User: The target is an oxidoreductase from Acidianus, and the sequence may be one domain of it. The binder is an antibody Fv, a heavy-chain and a light-chain variable domain.
Target sequence: MELIITLEGSSENPNIKIGDQTITAKEAYNKGPLYAFYISIPHCILMITNEILNRENKAFDFKIVAKYKLKEDIAYFGNFVIDHIDIDIISNYDSEYLKNLIEIIKSQCPIYLSLSDKININYSST
Starting binder, heavy-chain then light-chain: VH: EVKLLESGGGLVKPGGSLKLSCTASGITLSKYYLSWVRQIPEKRLEWVASIYPDGTIDYPDSVAGRFTISRDNVRNILYLQMSSLRSEDTALYYCARNSSFQYWGQGTLVTVSS VL: DIVMTQAAFSNPVTLGTSASISCRSTKSLVDLLGATFLYWYLQKPGQSPQLLIYQLLFLNSGVPNRFSSSGSGTDFTLRISRVEAEDVGVYYCAQGFELPFTFGGGTKLEIK

Backbone model:
């Protein structure tokens, strides 16, 4: 089982596609602690990406797809455990740039550094 | 691959009793939340019993006191003992795994008729 | 008990177009943490039910991402983009917020 979240638009208040709805990050944070947990991980990565691009004077044009995979062997009613989180950073920058960007994110993102055994970061060059 | 198989359905008169079995391959049933769910053909699904790994058991009021869910951990078999059967208990009975009913068997038909 | 309500039939849809299936509960299914205890199942002709969506947002393994759902605590919608012939069947919503667990009456998806 997996949850798919897509972030795009501004880094400060991106649009979040979750289920069949699109809401802003600020709206999503108001839905409670589980939404805050789901949104904050890809949102932090998006904000760090924007900071890196700003330092290099490059245009920010990124989409992040986050997939939350559940452990299927642990299922009491209402309980679940996240097995891992797959992050795909999508942009029209070339693969060489995106590969290097991911290395920088992995070295500087507090969320990734704290949870790295659960988070896999990949890229898609469009 | 998880496979669930129900058996023990049949024709029974009102007031009668019947014991359903659910066997599983690929899993140890005692590790999971297990349920019986019934369906009147082309009609509503109804939850009828659950058992937790710790042995906690839940029933809806419609079957409480008449149905008993149990588990044989040695044989890896889930049971549903039905007694005081009524015509409204006529349904296809599925066994299901997990709180979300993620895995379902093919069902066993119980017909309660005069 | 929480009553789950569905229309018995969807509006017929053309293959390759989108379909929507509605479900309503008599009580909010949202807990204090923001989780929504709503579940979607598909029963194809001659088959047992299969889980599509767990707790409003999670797709079951093997379910294509053209299936999605949304809801506002008591009003829920399952959306199917690019409907295929294999999507024919009866769609059930269910709640797991409180005992007894209850199902909707099912909505039959029809193709034009």
What does the site look like?

Expert: It is a mostly greasy surface with charged spots. Target strands supply M1, E2, L3, I18, Q21, L70, E72 and F80; a loop runs from I74 to G78; D20 sits in another loop, and K31 to Y35 lie nearby. In the starting model, light-chain CDR-L2 covers the strands, with F58 on L3, L70 and F80, while the heavy-chain loops meet the I74–G78 loop. Light-chain framework residues S68 to S70 and R79 sit by D20. Binder numbers simply count along each chain. The structures are modelled, and the effects on binding are predictions scored from those models, not measurements.

User: Take heavy-chain Y52→Q in CDR-H2 with light-chain L59→M in CDR-L2. How does that variant compare with the start?

Expert: It outperforms the start in silico and becomes the parent. Y52 packs on target Y76, and Q52 still does. M59 keeps the backbone pairing with target E2 that L59 had. Around them, heavy-chain Y33 gains packing on Y76 and S99 gains a hydrogen bond to the backbone of F77, though light-chain S61 loses its bond to E72. The Y76 contact evidently doesn't need an aromatic ring at 52, but the pair can't show which substitution matters.

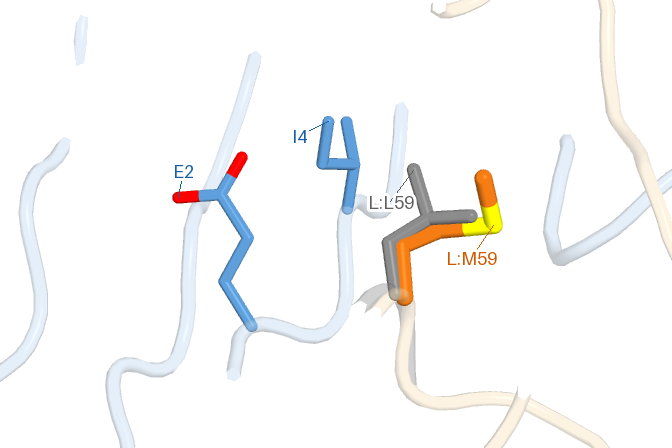
Light-chain L59→M near target E2 and I4, with the old side chain gray, the new one orange and the target blue. Here and below, any dashes link polar atoms that lie close in one sampled model; the description keeps to bonds found in a majority of the models.

User: Now light-chain N60→F alone, also in CDR-L2. N60 packs on target M1. What does a large aromatic do there?

Expert: This variant is expected to hurt, so the parent stays. F60 still packs on M1, but neighbouring light-chain Q55 loses its hydrogen bond to the backbone of G78 and its packing on F80. A likely reason is size: the ring may fit only by disturbing its neighbours, with no new contact in return.

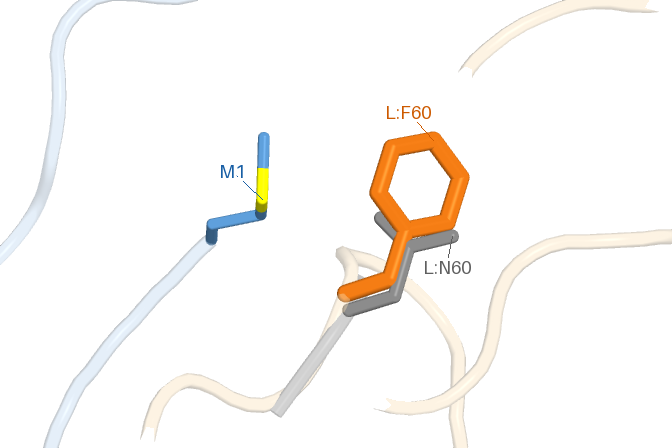
Light-chain N60→F beside target M1.

User: What about light-chain L33→Y in CDR-L1 together with G96→L in CDR-L3?

Expert: That variant ranks lower than the parent, which is kept. L33 pairs with target L34 through its backbone and also packs on it; Y33 keeps the pairing but loses the packing. G96 only grazes F77, and L96 settles on nothing. Heavy-chain Y33 and S99 also lose their contacts with Y76 and F77. The polar hydroxyl of tyrosine may suit the spot beside L34 less well than leucine, but the two substitutions can't be separated.

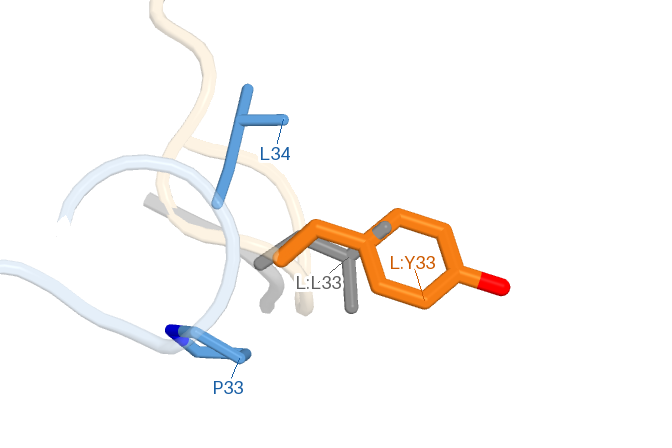
Light-chain L33→Y by target P33 and L34.

User: Next, heavy-chain P53→V in CDR-H2 and light-chain F58→M in CDR-L2. F58 looks central to the site.

Expert: The double variant comes out behind in the prediction, and the parent is unchanged. P53 lightly touches A75 and Y76; V53 has no lasting contact. F58 lies across E2, L3, Y38, L70 and F80, whereas M58 reaches M1, L3 and L70. Light-chain L33 and L57 also lose packing. Methionine is greasy but flexible, so it may fill this pocket less firmly than the ring, though the loss at P53 could matter as much.

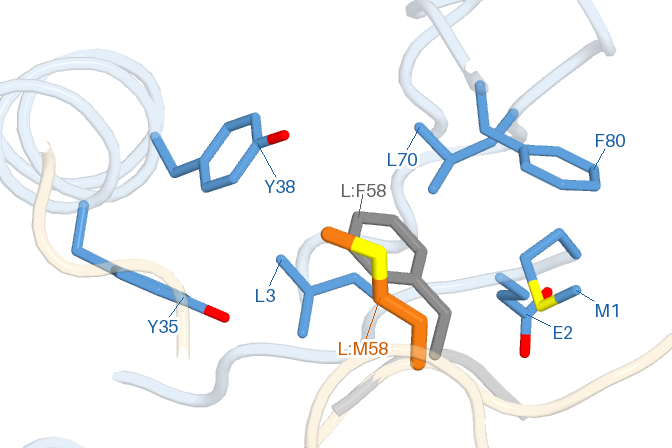
Light-chain F58→M among target M1, E2, L3, Y35, Y38, L70 and F80.

User: And two leucines in CDR-L3, light-chain G96→L and F101→L?

Expert: Together they underperform in silico, so nothing is carried forward. Both leucines pack on target F77, where before F101 did so and G96 barely reached. Even so, heavy-chain Y33 loses Y76, S99 loses the F77 backbone, and light-chain Q55 loses the G78 backbone. More grease on F77 doesn't make up for that in the prediction. Leucine also lacks the ring that F101 can set against F77, which may contribute.

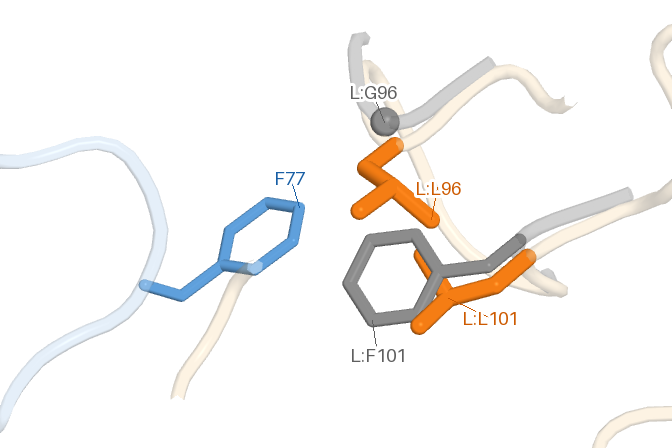
Light-chain G96→L and F101→L around target F77.

User: Suppose heavy-chain Q52 goes back to tyrosine, Q52→Y, again with light-chain G96→L.

Expert: It is predicted to be damaging, and the parent holds. Y52 packs on Y76 just as Q52 does, and L96 packs on F77. The losses lie elsewhere: heavy-chain Y33 from Y76, S99 from the F77 backbone, and light-chain Q55 from F80. A bulkier residue at 52 may crowd Y33, but L96 is present too, so the blame can't be assigned.

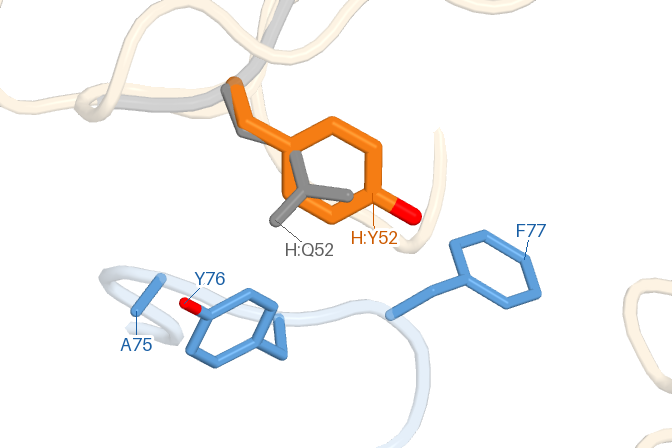
Heavy-chain Q52→Y near target A75, Y76 and F77.

User: Light-chain F58→I on its own, then. Does a smaller greasy side chain suffice?

Expert: It is predicted to be tolerated: the variant ranks level with the parent, which stays in place. I58 gives up Y38 and F80 but keeps E2, L3 and L70 and adds M1. On the heavy-chain side, K31 gains I74 and N98 gains G78, while Y33 and S99 lose packing on Y76 and F77. Isoleucine is compact and hydrophobic, which plausibly keeps enough of the greasy contact.

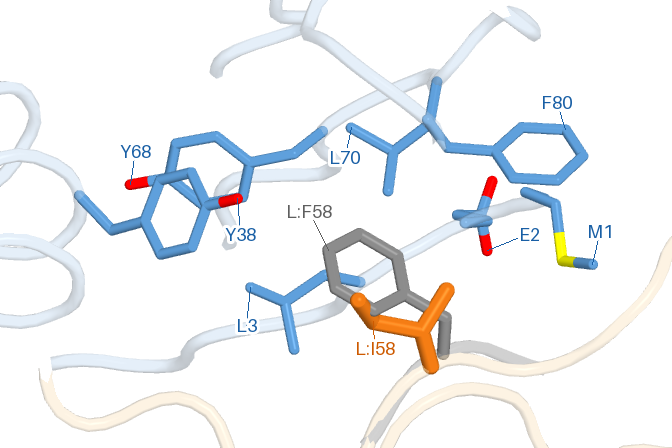
Light-chain F58→I among target M1, E2, L3, Y38, Y68, L70 and F80.

User: How about leucine there, light-chain F58→L, combined with F101→M in CDR-L3?

Expert: This variant ranks lower, and the parent remains. L58 keeps E2, L3 and L70 but not Y38 or F80. M101 has no steady contact, whereas F101 packs on F77. Heavy-chain S99 comes off F77 as well, and light-chain L33 and F37 lose L34 and G78. Losing the aromatic ring that faced F77 is a reasonable suspect, though the substitution at 58 is not excluded.

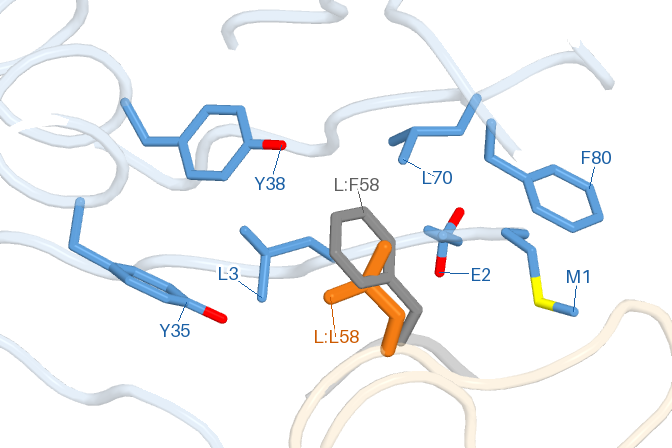
Light-chain F58→L among target M1, E2, L3, Y35, Y38, L70 and F80.

User: Try light-chain F37→I in CDR-L1 with L57→N in CDR-L2. Asparagine could add a polar contact.

Expert: It does add one, but the pair is still expected to hurt and is not adopted. N57 keeps the packing of L57 on L3 and I18 and gains a hydrogen bond to Y35. I37, however, only brushes F77, where F37 packs on G78. Heavy-chain S99 and light-chain Q55 lose hydrogen bonds to the target backbone, and L33 loses its packing. The smaller, non-aromatic side chain at 37 may hold the loop less well, but that is not isolated.

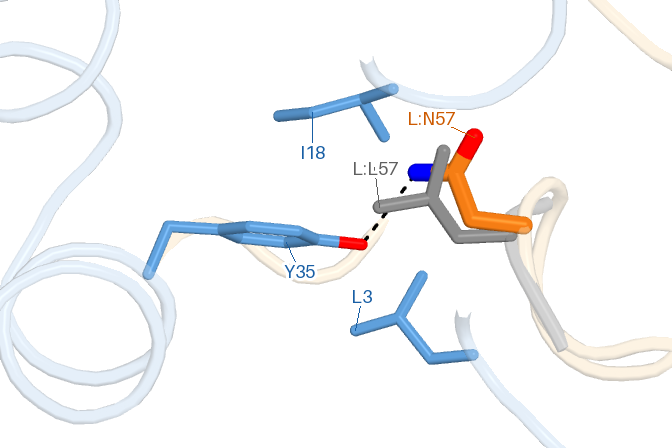
Light-chain L57→N near target L3, I18 and Y35.

User: What if light-chain L57→Y is combined with F58→I, both in CDR-L2?

Expert: That variant comes out ahead in the prediction and is the new parent. L57 packs on L3 and I18; Y57 spreads over I18, G19, Q21 and Y35 and hydrogen-bonds to Q21. I58 again covers M1, E2, L3 and L70. Light-chain G71 adds a backbone hydrogen bond to Q21, while heavy-chain Y33 loses Y76. Since F58→I alone changes little, the gain seems to depend on Y57, alone or together with I58. A tyrosine can offer both a ring and a polar group, which fits this mixed patch.

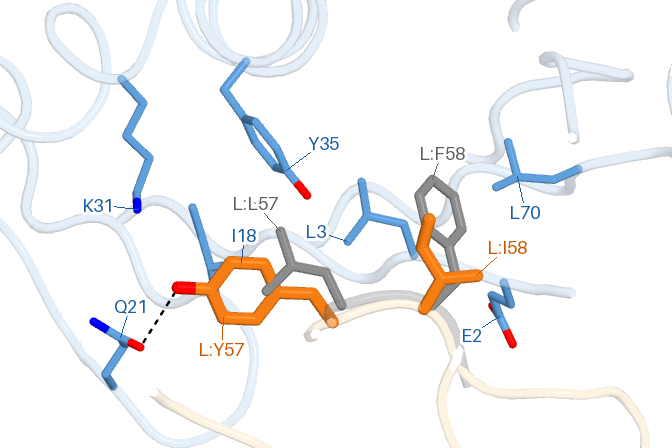
Light-chain L57→Y and F58→I among target E2, L3, I18, Q21, K31, Y35 and L70.

User: Then consider light-chain Y57→L, a return to leucine, with heavy-chain N98→L in CDR-H3.

Expert: The prediction puts this one behind the parent, which is kept. L57 still packs on I18 and Y35 but loses G19, Q21 and the hydrogen bond. N98 packs on G78; L98 finds no steady partner. New polar contacts appear, from heavy-chain S99 to E72 and light-chain R79 to D20, without rescuing the ranking. Leucine cannot replace the side-chain hydrogen bond of Y57, which may explain part of the drop.

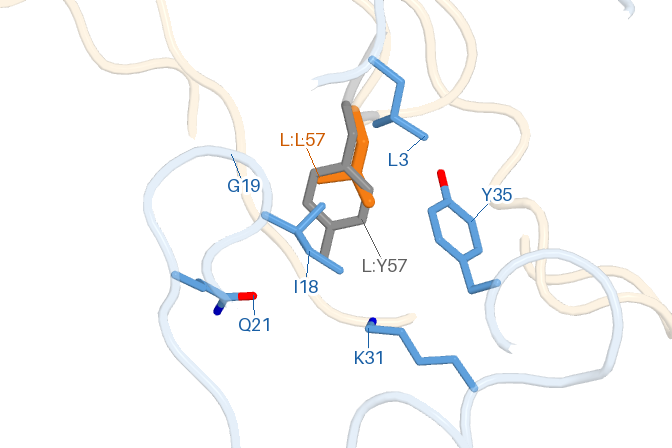
Light-chain Y57→L near target L3, I18, G19, Q21, K31 and Y35.

User: Now two charges: heavy-chain Q52→K and light-chain I58→D.

Expert: They are predicted to be strongly damaging, and the parent stays. In the parent, Q52 packs on F77, and I58 on M1, E2, L3 and L70. For the variant, the model gives no interface reliable enough to read contacts from. Aspartate would put a negative charge among greasy residues and next to acidic E2, a likely problem, but the effect of K52 is not separated from it.

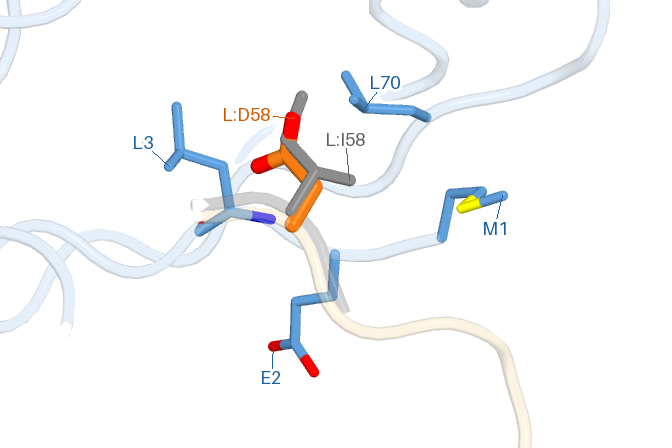
Light-chain I58→D laid onto the earlier design's pose, with target M1, E2, L3 and L70.

User: What happens with heavy-chain R97→S in CDR-H3 plus light-chain G34→L in CDR-L1?

Expert: The variant ranks far lower, so the parent is retained. R97 forms a salt bridge with target E72, and S97 has no steady contact. G34 grazes K31 and Y35, while L34 packs on K31 and G32, but the backbone pairing of neighbouring L33 with target L34 disappears. Losing a charge pair and adding bulk to a tight loop could each contribute; the pair doesn't tell them apart.

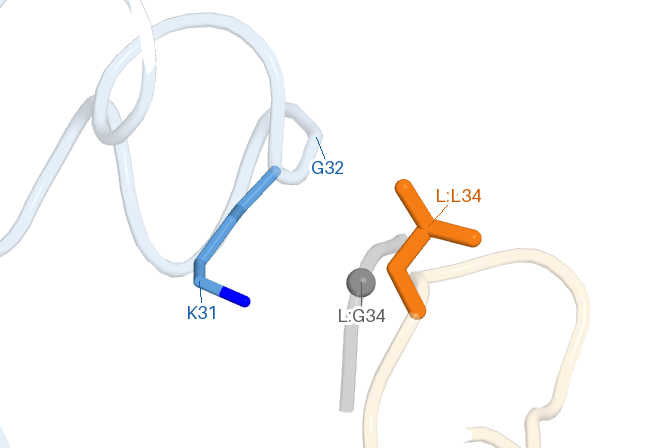
Light-chain G34→L beside target K31 and G32.

User: Light-chain Y54→S comes next, a framework position beside CDR-L2. Y54 packs on M1 and F80, so what does so small a residue do?

Expert: It is predicted to be advantageous and becomes the parent. S54 keeps F80 but gives up M1. Elsewhere, heavy-chain Y33 pairs with I74 through the backbone, P53 packs on A75, and S99 hydrogen-bonds to E72, even as R97 loses its salt bridge with E72. The smaller side chain may let the chains settle closer to the loop, though the contacts alone don't prove it.

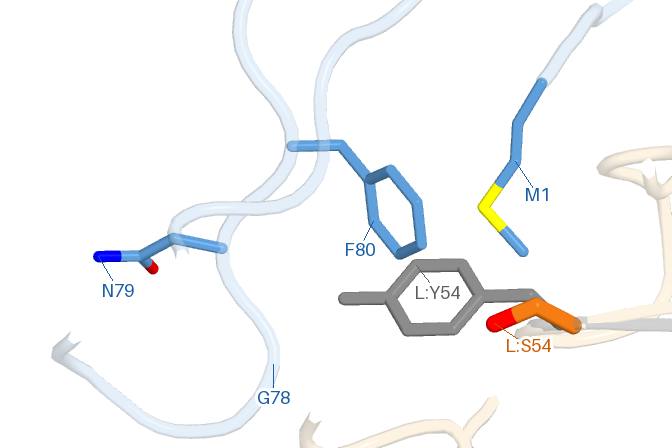
Light-chain Y54→S near target M1, G78, N79 and F80.

User: And light-chain G96→F, this time alone?

Expert: It makes no real difference in the prediction, so the parent is not replaced. G96 scarcely meets F77; F96 packs on it, and heavy-chain S99 adds a backbone hydrogen bond to E72. F77 already has F101 against it, so a second ring may simply be redundant.

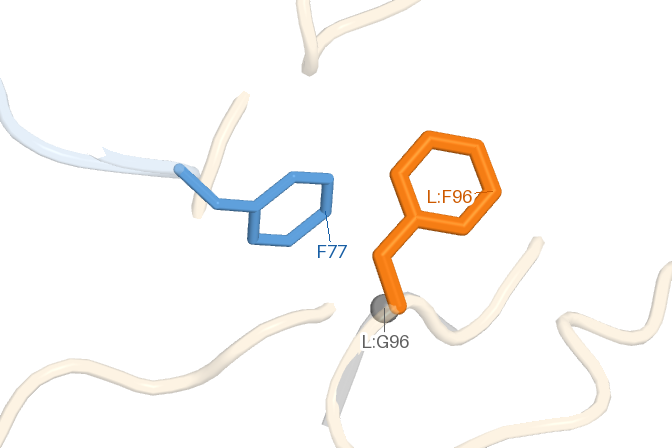
Light-chain G96→F beside target F77.

User: Finally, light-chain G34→L with N60→G?

Expert: This variant underperforms in silico, and the parent stands. L34 only skims L34, Y35 and N79 of the target, and G60 barely meets M1, where N60 packs. The backbone pairing of light-chain L33 is lost again, along with S54 on F80 and the G71 bond to Q21. Added bulk at 34 may disturb the neighbouring backbone, but removing the side chain at 60 could also count.

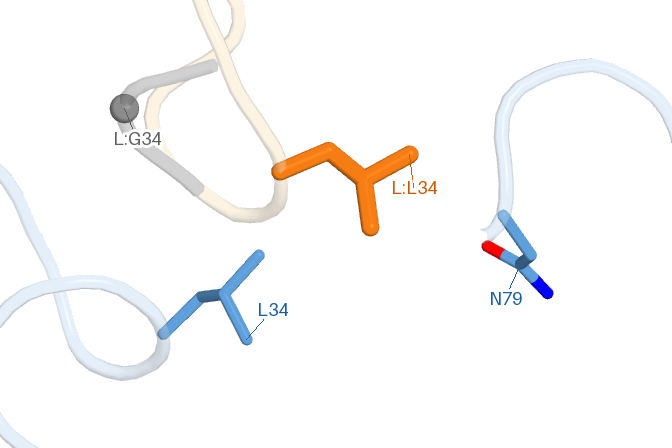
Light-chain G34→L with the old binder laid onto the new pose, near target L34 and N79.

User: Which design is the overall best?

Expert: It is the parent completed by Y54→S. It carries heavy-chain Y52→Q and light-chain Y54→S, L57→Y, F58→I and L59→M, and is predicted to rank far above the start, with a confidently modelled interface.
Final binder, heavy-chain then light-chain: VH: EVKLLESGGGLVKPGGSLKLSCTASGITLSKYYLSWVRQIPEKRLEWVASIQPDGTIDYPDSVAGRFTISRDNVRNILYLQMSSLRSEDTALYYCARNSSFQYWGQGTLVTVSS VL: DIVMTQAAFSNPVTLGTSASISCRSTKSLVDLLGATFLYWYLQKPGQSPQLLISQLYIMNSGVPNRFSSSGSGTDFTLRISRVEAEDVGVYYCAQGFELPFTFGGGTKLEIK

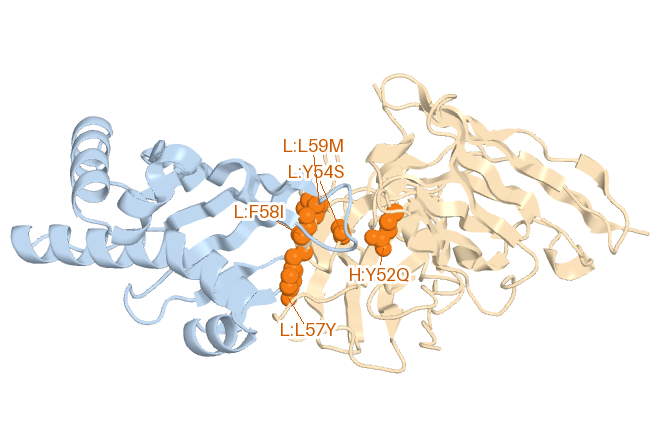
The whole final complex, target pale blue and binder pale orange, with the side chains that differ from the start as orange spheres.

User: So what does this target want from a binder?

Expert: The predictions favor a light-chain CDR-L2 that is greasy in the middle and polar where it meets Q21. Position 58 wants an uncharged hydrophobic side chain against M1, L70 and F80: phenylalanine and isoleucine rank alike, while methionine, leucine and aspartate appear only in losing pairs. Position 57 favors tyrosine, which joins packing on I18 and Y35 to a hydrogen bond with Q21. N60 is best left alone, since phenylalanine there is expected to hurt. At framework position 54, small serine is favored over tyrosine.

Around the I74–G78 loop, keep light-chain F37 and F101 aromatic, with the caution that their replacements were only seen in pairs. G96 gains nothing from phenylalanine, and leucine there appears only in losing pairs. Avoid bulk at G34, where both leucine variants lose the L33 backbone pairing with target L34, though each carries a second substitution.

On the heavy-chain, S99 and S100 supply hydrogen bonds to acidic E72 in the final model, and Y33 and P53 meet the loop. Glutamine at 52 sits in the best design, but its own share is unproven. R97 deserves care: its loss is part of a strongly damaging pair, yet the best design does without its salt bridge. Above all, avoid placing a negative charge in the greasy center beside E2.